Biochemist: How does a small helical binder grip a surface where oily side chains lie among polar and positively charged ones? The target is an Hpt domain-containing protein from Sunxiuqinia elliptica, possibly just one domain of it.

Target sequence: MSNKKNITSYSLKTVRAFAQDDEQSLRLILQSFVSSSQENLQRLKHDLKEGDSDELAELAHKMLAMFRQLEADEIVQLLKQLEEKNTPFEQREARAQQVIPLIEQLLQEIKTSYQLH

Starting minibinder: NLTKEERKEKILKKAAEMFDELLDKAEEKGDYEKMEKIEDLAEMFLELLENFFDKMSDKMFEKLLENMIKYVQ

Predicted complex (target, then binder):
């Protein structure tokens, strides 16, 4: 019985449209997304630890472009809150702690579904 | 005989021209939601190019660019 039905929703409809029936292109696009997102997660954790408010906002902005293409609405909304420089850093830190596990879970699901690294 | 960096720069320049044209058209119509979508796609294309230029052919990147442009139109 799966209590994991609360994983963040996403859709590959847009990415599949970019790949246009080419499974090799789809796998390469998804591998690029996974690799970039894993790197960006490490940077996100570093920026939080260092308290780098401007770097955090810039990184959230970069990540938004990618996660919007996956229609990952919950992740997108949390990243928008991280992008908000006028929000106190403590509040943005709390949102980052919420979004990190969601991104990790989504990346793991994509990696498993397409046997990616 | 073009270097790897010169080939990558040519693809980037073509993409910039195409996305800039779409942005200009959306701005003329005041369609700021579409401008955001175009900017998102441009960012995604840059990330794919930067990370995977060595793993995808130039023709595949050009096809990907065409598909992204068509999708946002």
């Amino acid at each position: 019985m799966s209590n994991k039905k609360n994983i963040t929703s996403y859709s590959l409809k847009t990415v599949r449209a970019f790949a246009q029936d080419d499974e090799q292109s789809l796998r390469l696009i998804l591998q690029s997304f996974v690799s970039s997102s894993q790197e960006n997660l490490q940077r996100l954790k570093h920026d939080l630890k260092e308290g780098d408010s401007d770097e955090l906002a810039e990184l959230a902005h970069k990540m938004l472009a990618m996660f919007r293409q996956l229609e990952a609405d919950e992740i997108v909304q949390l990243l928008k809150q991280l992008e908000e420089k006028n929000t106190p850093f403590e509040q943005r830190e709390a949102r980052a702690q919420q979004v990190i596990p969601l991104i990790e879970q989504l990346l793991q699901e994509i990696k498993t579904s397409y046997q990616l690294h | 005989n073009l270097t790897k960096e010169e080939r990558k720069e040519k693809i980037l320049k073509k993409a910039a021209e195409m996305f800039d044209e779409l942005l200009d058209k959306a701005e003329e119509k005041g369609d700021y939601e579409k401008m955001e979508k175009i900017e998102d796609l441009a960012e995604m294309f840059l990330e794919l190019l930067e990370n995977f230029f060595d793993k995808m052919s130039d023709k595949m990147f050009e096809k990907l660019l065409e598909n992204m442009i068509k999708y946002v139109q």

Structural biologist: It has to cover the hydrophobic patch while accommodating its polar rim. Here the binder's second and third helices lie across the target's F18, L28, I29 and M66, with S32, S36, K62 and R68 alongside. All structures and mutation effects here are computed predictions, not measurements.

Biochemist: Taking that binder as the parent sequence, what does M56P do?

Structural biologist: Predicted binding is unchanged, so the parent sequence stays. The binder's M56 sits in a loop and rests against the target's L28. Proline makes no lasting contact, which suggests that this one is dispensable in the starting design.

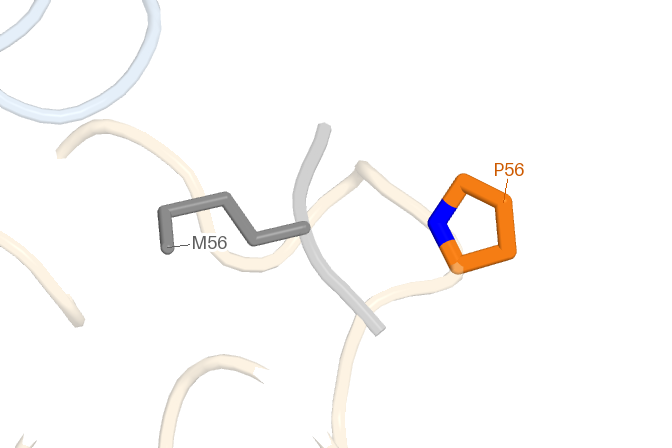
M56P, with the old binder overlaid on the new pose, old side chain gray and new orange; target residues, blue in other close-ups, are too distant to appear. Dashes in these pictures mark polar contacts in a single prediction; some don't hold up in repeat predictions, and the text doesn't count them.

Biochemist: What about M60T, in the third helix?

Structural biologist: The predicted effect is neutral, and M60 stays. Methionine only grazes the target's S25 and L28, and threonine grazes Q24 and S25. Elsewhere, the salt bridge from the binder's E47 to the target's K62 disappears without evident cost.

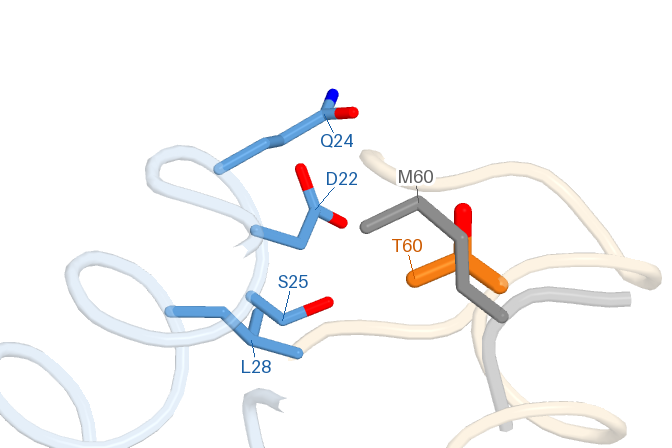
M60T beside target residues D22, Q24, S25 and L28.

Biochemist: And E36S, in the second helix?

Structural biologist: The modelled interaction is about as strong as before, and serine is not adopted. Glutamate lies against the target's R68 and forms a salt bridge with it, whereas serine has no stable target contact. That charge pair seems to contribute little.

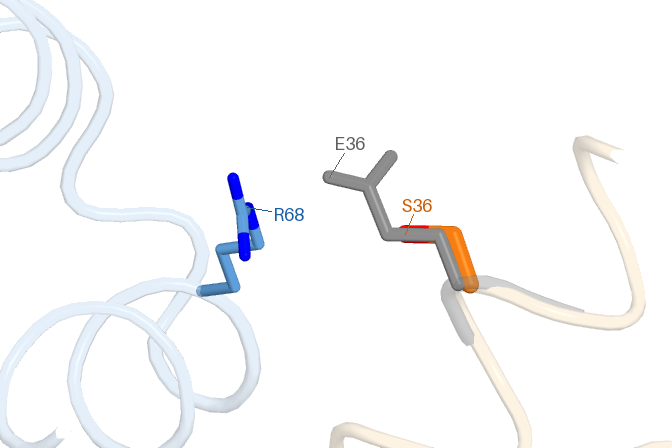
E36S with the target's R68.

Biochemist: How does E47R/L48Q/N51R fare?

Structural biologist: It is predicted to destabilize the complex, so the parent sequence stands. In the second helix, E47 hydrogen-bonds to the target's S36, pairs with K62 and touches M66. L48 covers the target's I29 and S32, while N51 brushes S32 and S36. Adding positive charge near K62 and removing a hydrophobic side chain could both hurt, but the mutant's placement is too uncertain to describe contacts, and no mutation can be singled out.

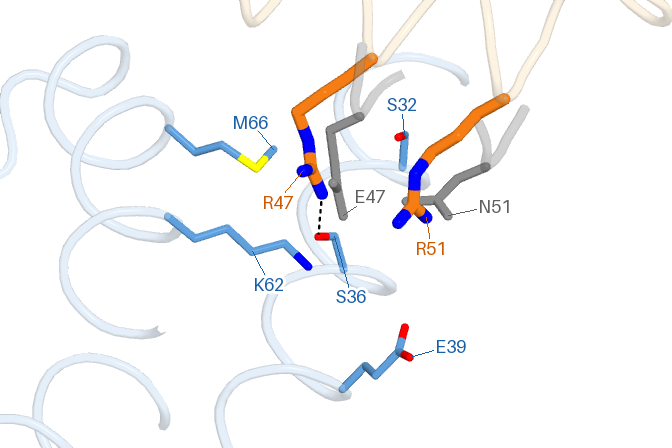
E47R and N51R with target residues S32, S36, E39, K62 and M66.

Biochemist: What happens with K55E?

Structural biologist: Predicted binding holds level, and K55 is retained. This second-helix lysine has no consistent target contact, and glutamate only skims the target's L28. Neither charge appears to find a partner.

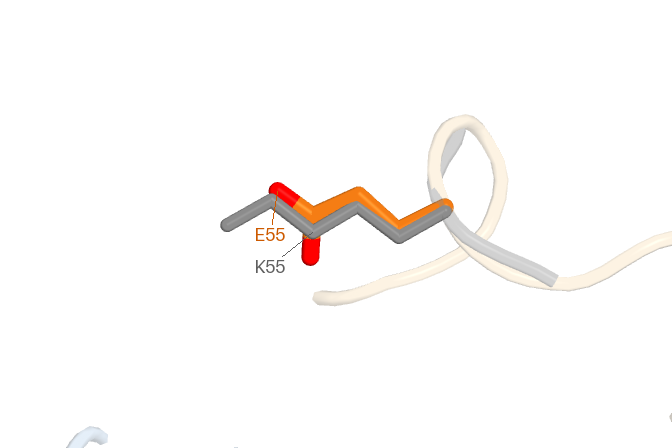
K55E, with no target residue near enough to be drawn.

Biochemist: And L48V?

Structural biologist: There is no appreciable predicted effect, so leucine stays. The shorter valine still meets the target's S32 but no longer reaches I29. The position apparently tolerates a smaller hydrophobic side chain.

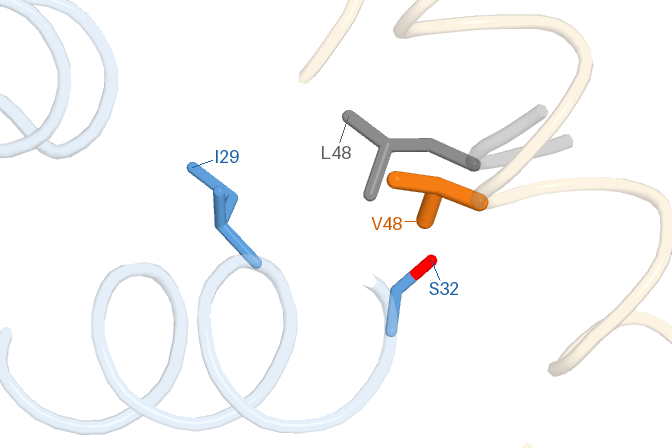
L48V with the target's I29 and S32.

Biochemist: What does M44F do?

Structural biologist: Predicted binding is improved, and this design becomes the parent sequence. Position 44, in the second helix, faces the target's F18, M66 and Q69, and phenylalanine keeps those same partners. A broad, rigid ring may fill the space between F18 and M66 better than a flexible methionine does.

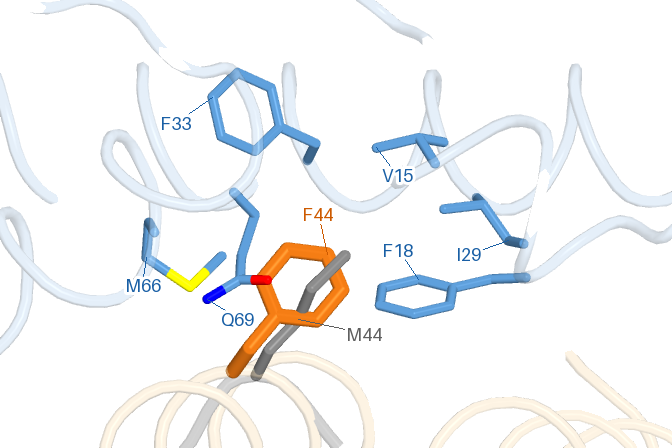
M44F among target residues V15, F18, I29, F33, M66 and Q69.

Biochemist: With F44 in place, what about D40M?

Structural biologist: The modelled interaction is unchanged, and D40 remains. This second-helix aspartate contacts the target's A65 and forms a salt bridge with R68. Methionine instead lies along the target's L64, A65 and R68, so nonpolar contact may offset the lost charge pair.

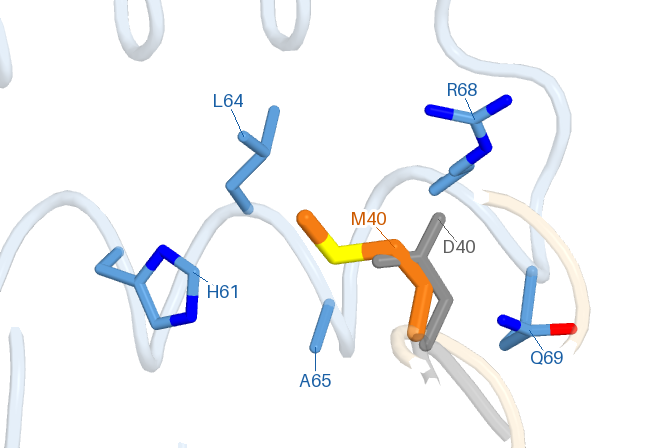
D40M near target residues H61, L64, A65, R68 and Q69.

Biochemist: And E36R?

Structural biologist: The predicted effect is positive, and R36 joins F44 in the parent sequence. Glutamate's salt bridge to the target's R68 gives way to an arginine lying against R68, with like charges close together. Arginines can stack their flat guanidinium groups, but these contacts don't really explain the gain. Since serine was neutral in the earlier background, simply removing the acid is probably not enough.

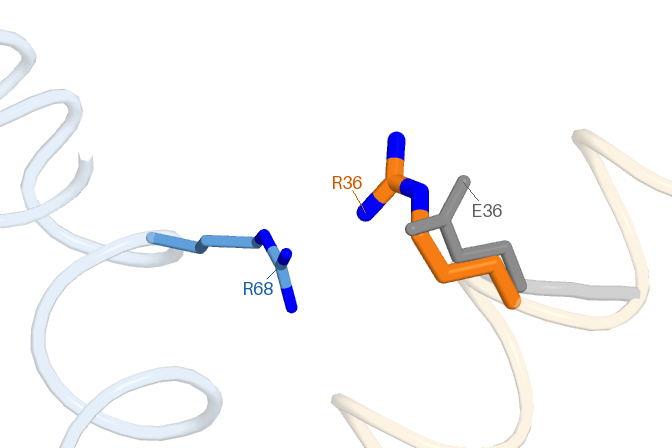
E36R with the target's R68.

Biochemist: What comes of F52K/M60Q/L64I?

Structural biologist: The modelled interaction gets much stronger, and all three mutations enter the parent sequence. In the second helix, K52 keeps phenylalanine's contacts with the target's L28, Q31 and S32, plausibly through its hydrocarbon stem. In the third, M60 had by now settled against the target's S25 and L28, whereas Q60 only brushes D22, Q24 and S25. The binder's residue 64 switches from the target's F18 to I29, and its N51 gains a hydrogen bond to the target's S32. Polar tips may suit the rim while isoleucine fits the hydrophobic patch, but the credit can't be divided.

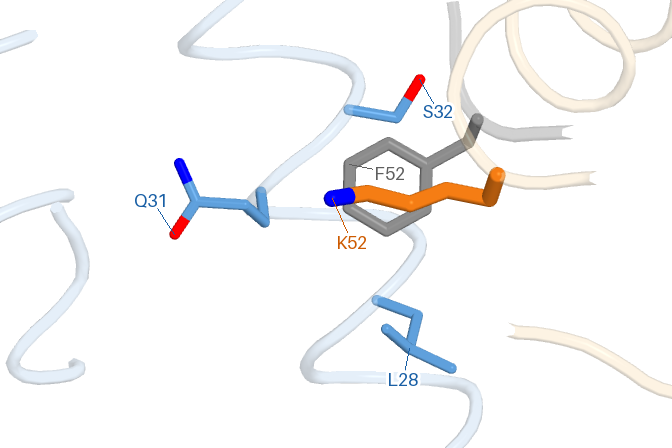
F52K with target residues L28, Q31 and S32.

Biochemist: How about R36Y/L41W/Y71T?

Structural biologist: Predicted binding is sharply reduced, and none is kept. Y36 loses arginine's contact with the target's R68. In the second helix, W41 touches the target's F18 as leucine did and adds a hydrogen bond to Q69. In the third, Y71 had covered the target's T14 and F18 and hydrogen-bonded to T14, while threonine hardly reaches A17 and F18. Losing that ring is a plausible cause, though the other mutations could contribute.

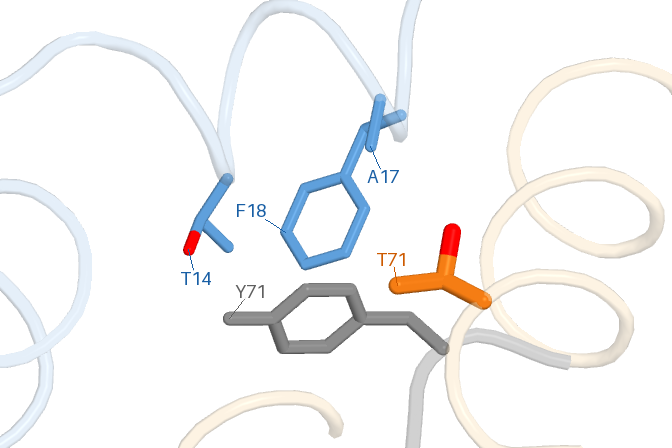
Y71T with target residues T14, A17 and F18.

Biochemist: And L41M/E43A/F44D?

Structural biologist: This is predicted to destabilize the complex severely, leaving the parent sequence in place. M41 still meets the target's F18. The second-helix E43 lay against the target's A65 and M66, but alanine just grazes A65. D44 touches the target's M66 and hydrogen-bonds to Q69, giving up the ring's contacts with F18 and, in this parent, I29. The binder's E47 also loses the target's K62 and M66, while D40 gains contact with Q69 and N51 bonds to S36. A carboxylate in the hydrophobic patch is the likeliest culprit, although it is not tested alone.

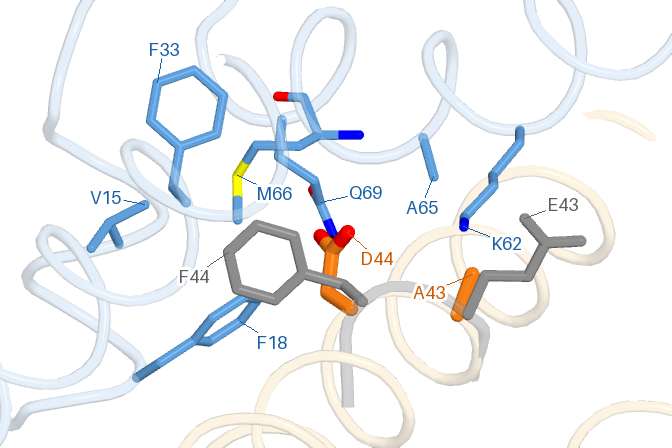
F44D and E43A with target residues V15, F18, F33, K62, A65, M66 and Q69.

Biochemist: What does M56I do in the loop?

Structural biologist: The predicted effect is negative, so methionine stays. Isoleucine still contacts the target's L28, but the binder's K52 no longer does, and N51 loses its hydrogen bond to the target's S32. The branched side chain may disturb its neighbors. Proline was tolerated here, but that was before K52 and the other adopted mutations.

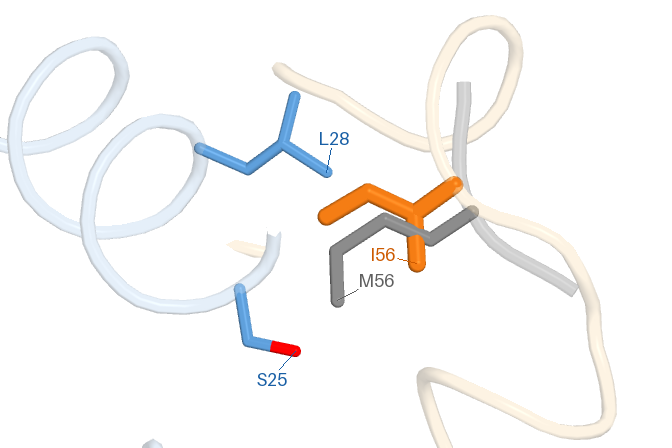
M56I with the target's S25 and L28.

Biochemist: And E43Y?

Structural biologist: Predicted binding is essentially the same, and E43 is kept. Tyrosine maintains contact with the target's A65 and M66 and extends to K62, while the binder's E47 loses its salt bridge to that lysine. The changes may cancel, or both may matter little.

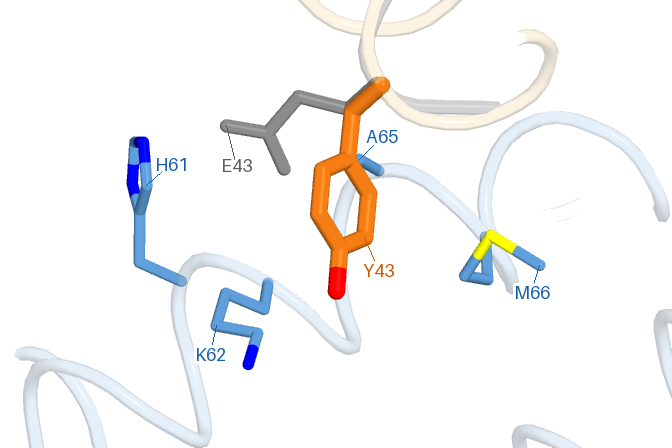
E43Y beside target residues H61, K62, A65 and M66.

Biochemist: What about L41V/E43P/I64L?

Structural biologist: The modelled interaction gets far weaker, and the parent sequence is unaltered. V41 still touches the target's F18 and the binder's L64 still touches I29, but P43 keeps only A65, losing M66. The binder's R36 leaves the target's R68, and D40 leaves A65. New hydrogen bonds, from the binder's D40 to the target's Q69 and between L48 and the target's S32, evidently don't compensate. Proline lacks a backbone NH and may distort the second helix, though the other mutations could share the blame.

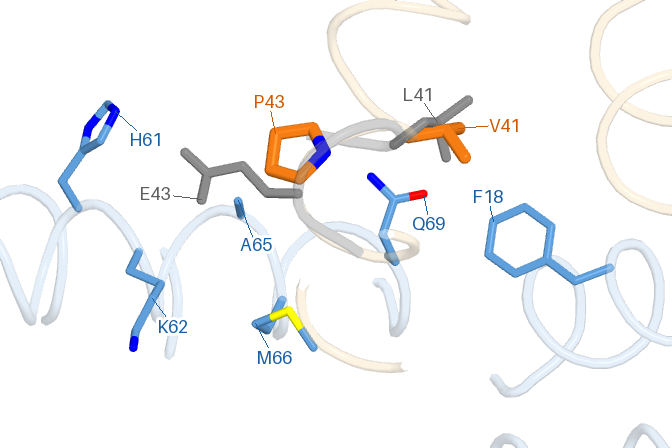
E43P and L41V with target residues F18, H61, K62, A65, M66 and Q69.

Biochemist: And D40E?

Structural biologist: The predicted effect is negligible, so aspartate stays. Glutamate preserves the contact with the target's A65 and the salt bridge to R68, and also lies along that arginine. The extra length brings no apparent benefit.

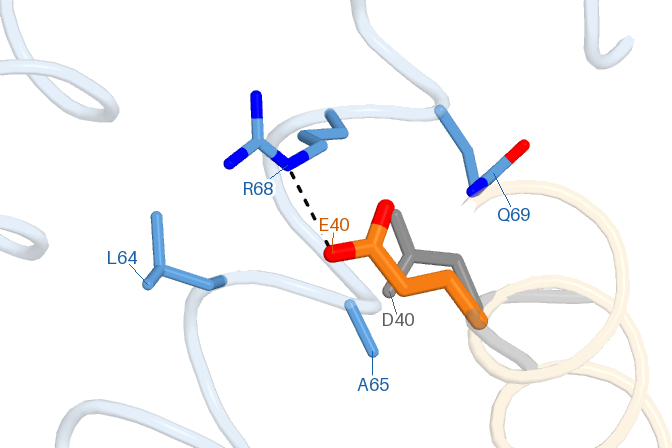
D40E with target residues L64, A65, R68 and Q69.

Biochemist: Which design comes out best overall?

Structural biologist: The one carrying E36R/M44F/F52K/M60Q/L64I. Its predicted binding is much improved over the start, and its interface is modelled with confidence.

Final sequence: NLTKEERKEKILKKAAEMFDELLDKAEEKGDYEKMRKIEDLAEFFLELLENKFDKMSDKQFEKILENMIKYVQ

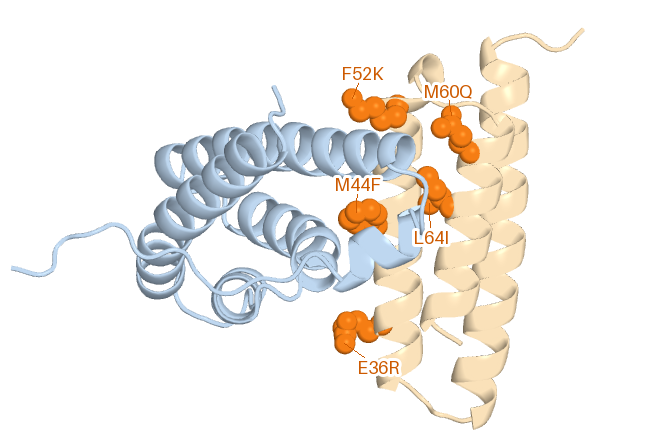
The whole final complex, with the target pale blue, the binder pale orange and side chains that differ from the start as orange spheres.

Biochemist: So what does this target want from a binder?

Structural biologist: The predictions favor a hydrophobic center, with phenylalanine at binder position 44 against the target's F18, I29 and M66. Around it, the binder's L41, M68 and Y71 cover the target's F18, and L48 and I64 cover I29. Hydrogen bonds from the binder's Y71, N67, N51 and E47 reach the target's T14, F18 backbone, S32 and S36, respectively.

At the rim, the predictions favor arginine at binder position 36, methionine over isoleucine at 56, and K52 and Q60 as a set with I64. Positions 40 and 43 accept acidic or certain larger, less polar side chains, and individual salt bridges seem expendable. The changes to avoid, each seen only alongside other mutations, are a charge at 44, proline at 43, loss of the ring at 71, and arginines at 47 and 51 with a polar residue at 48.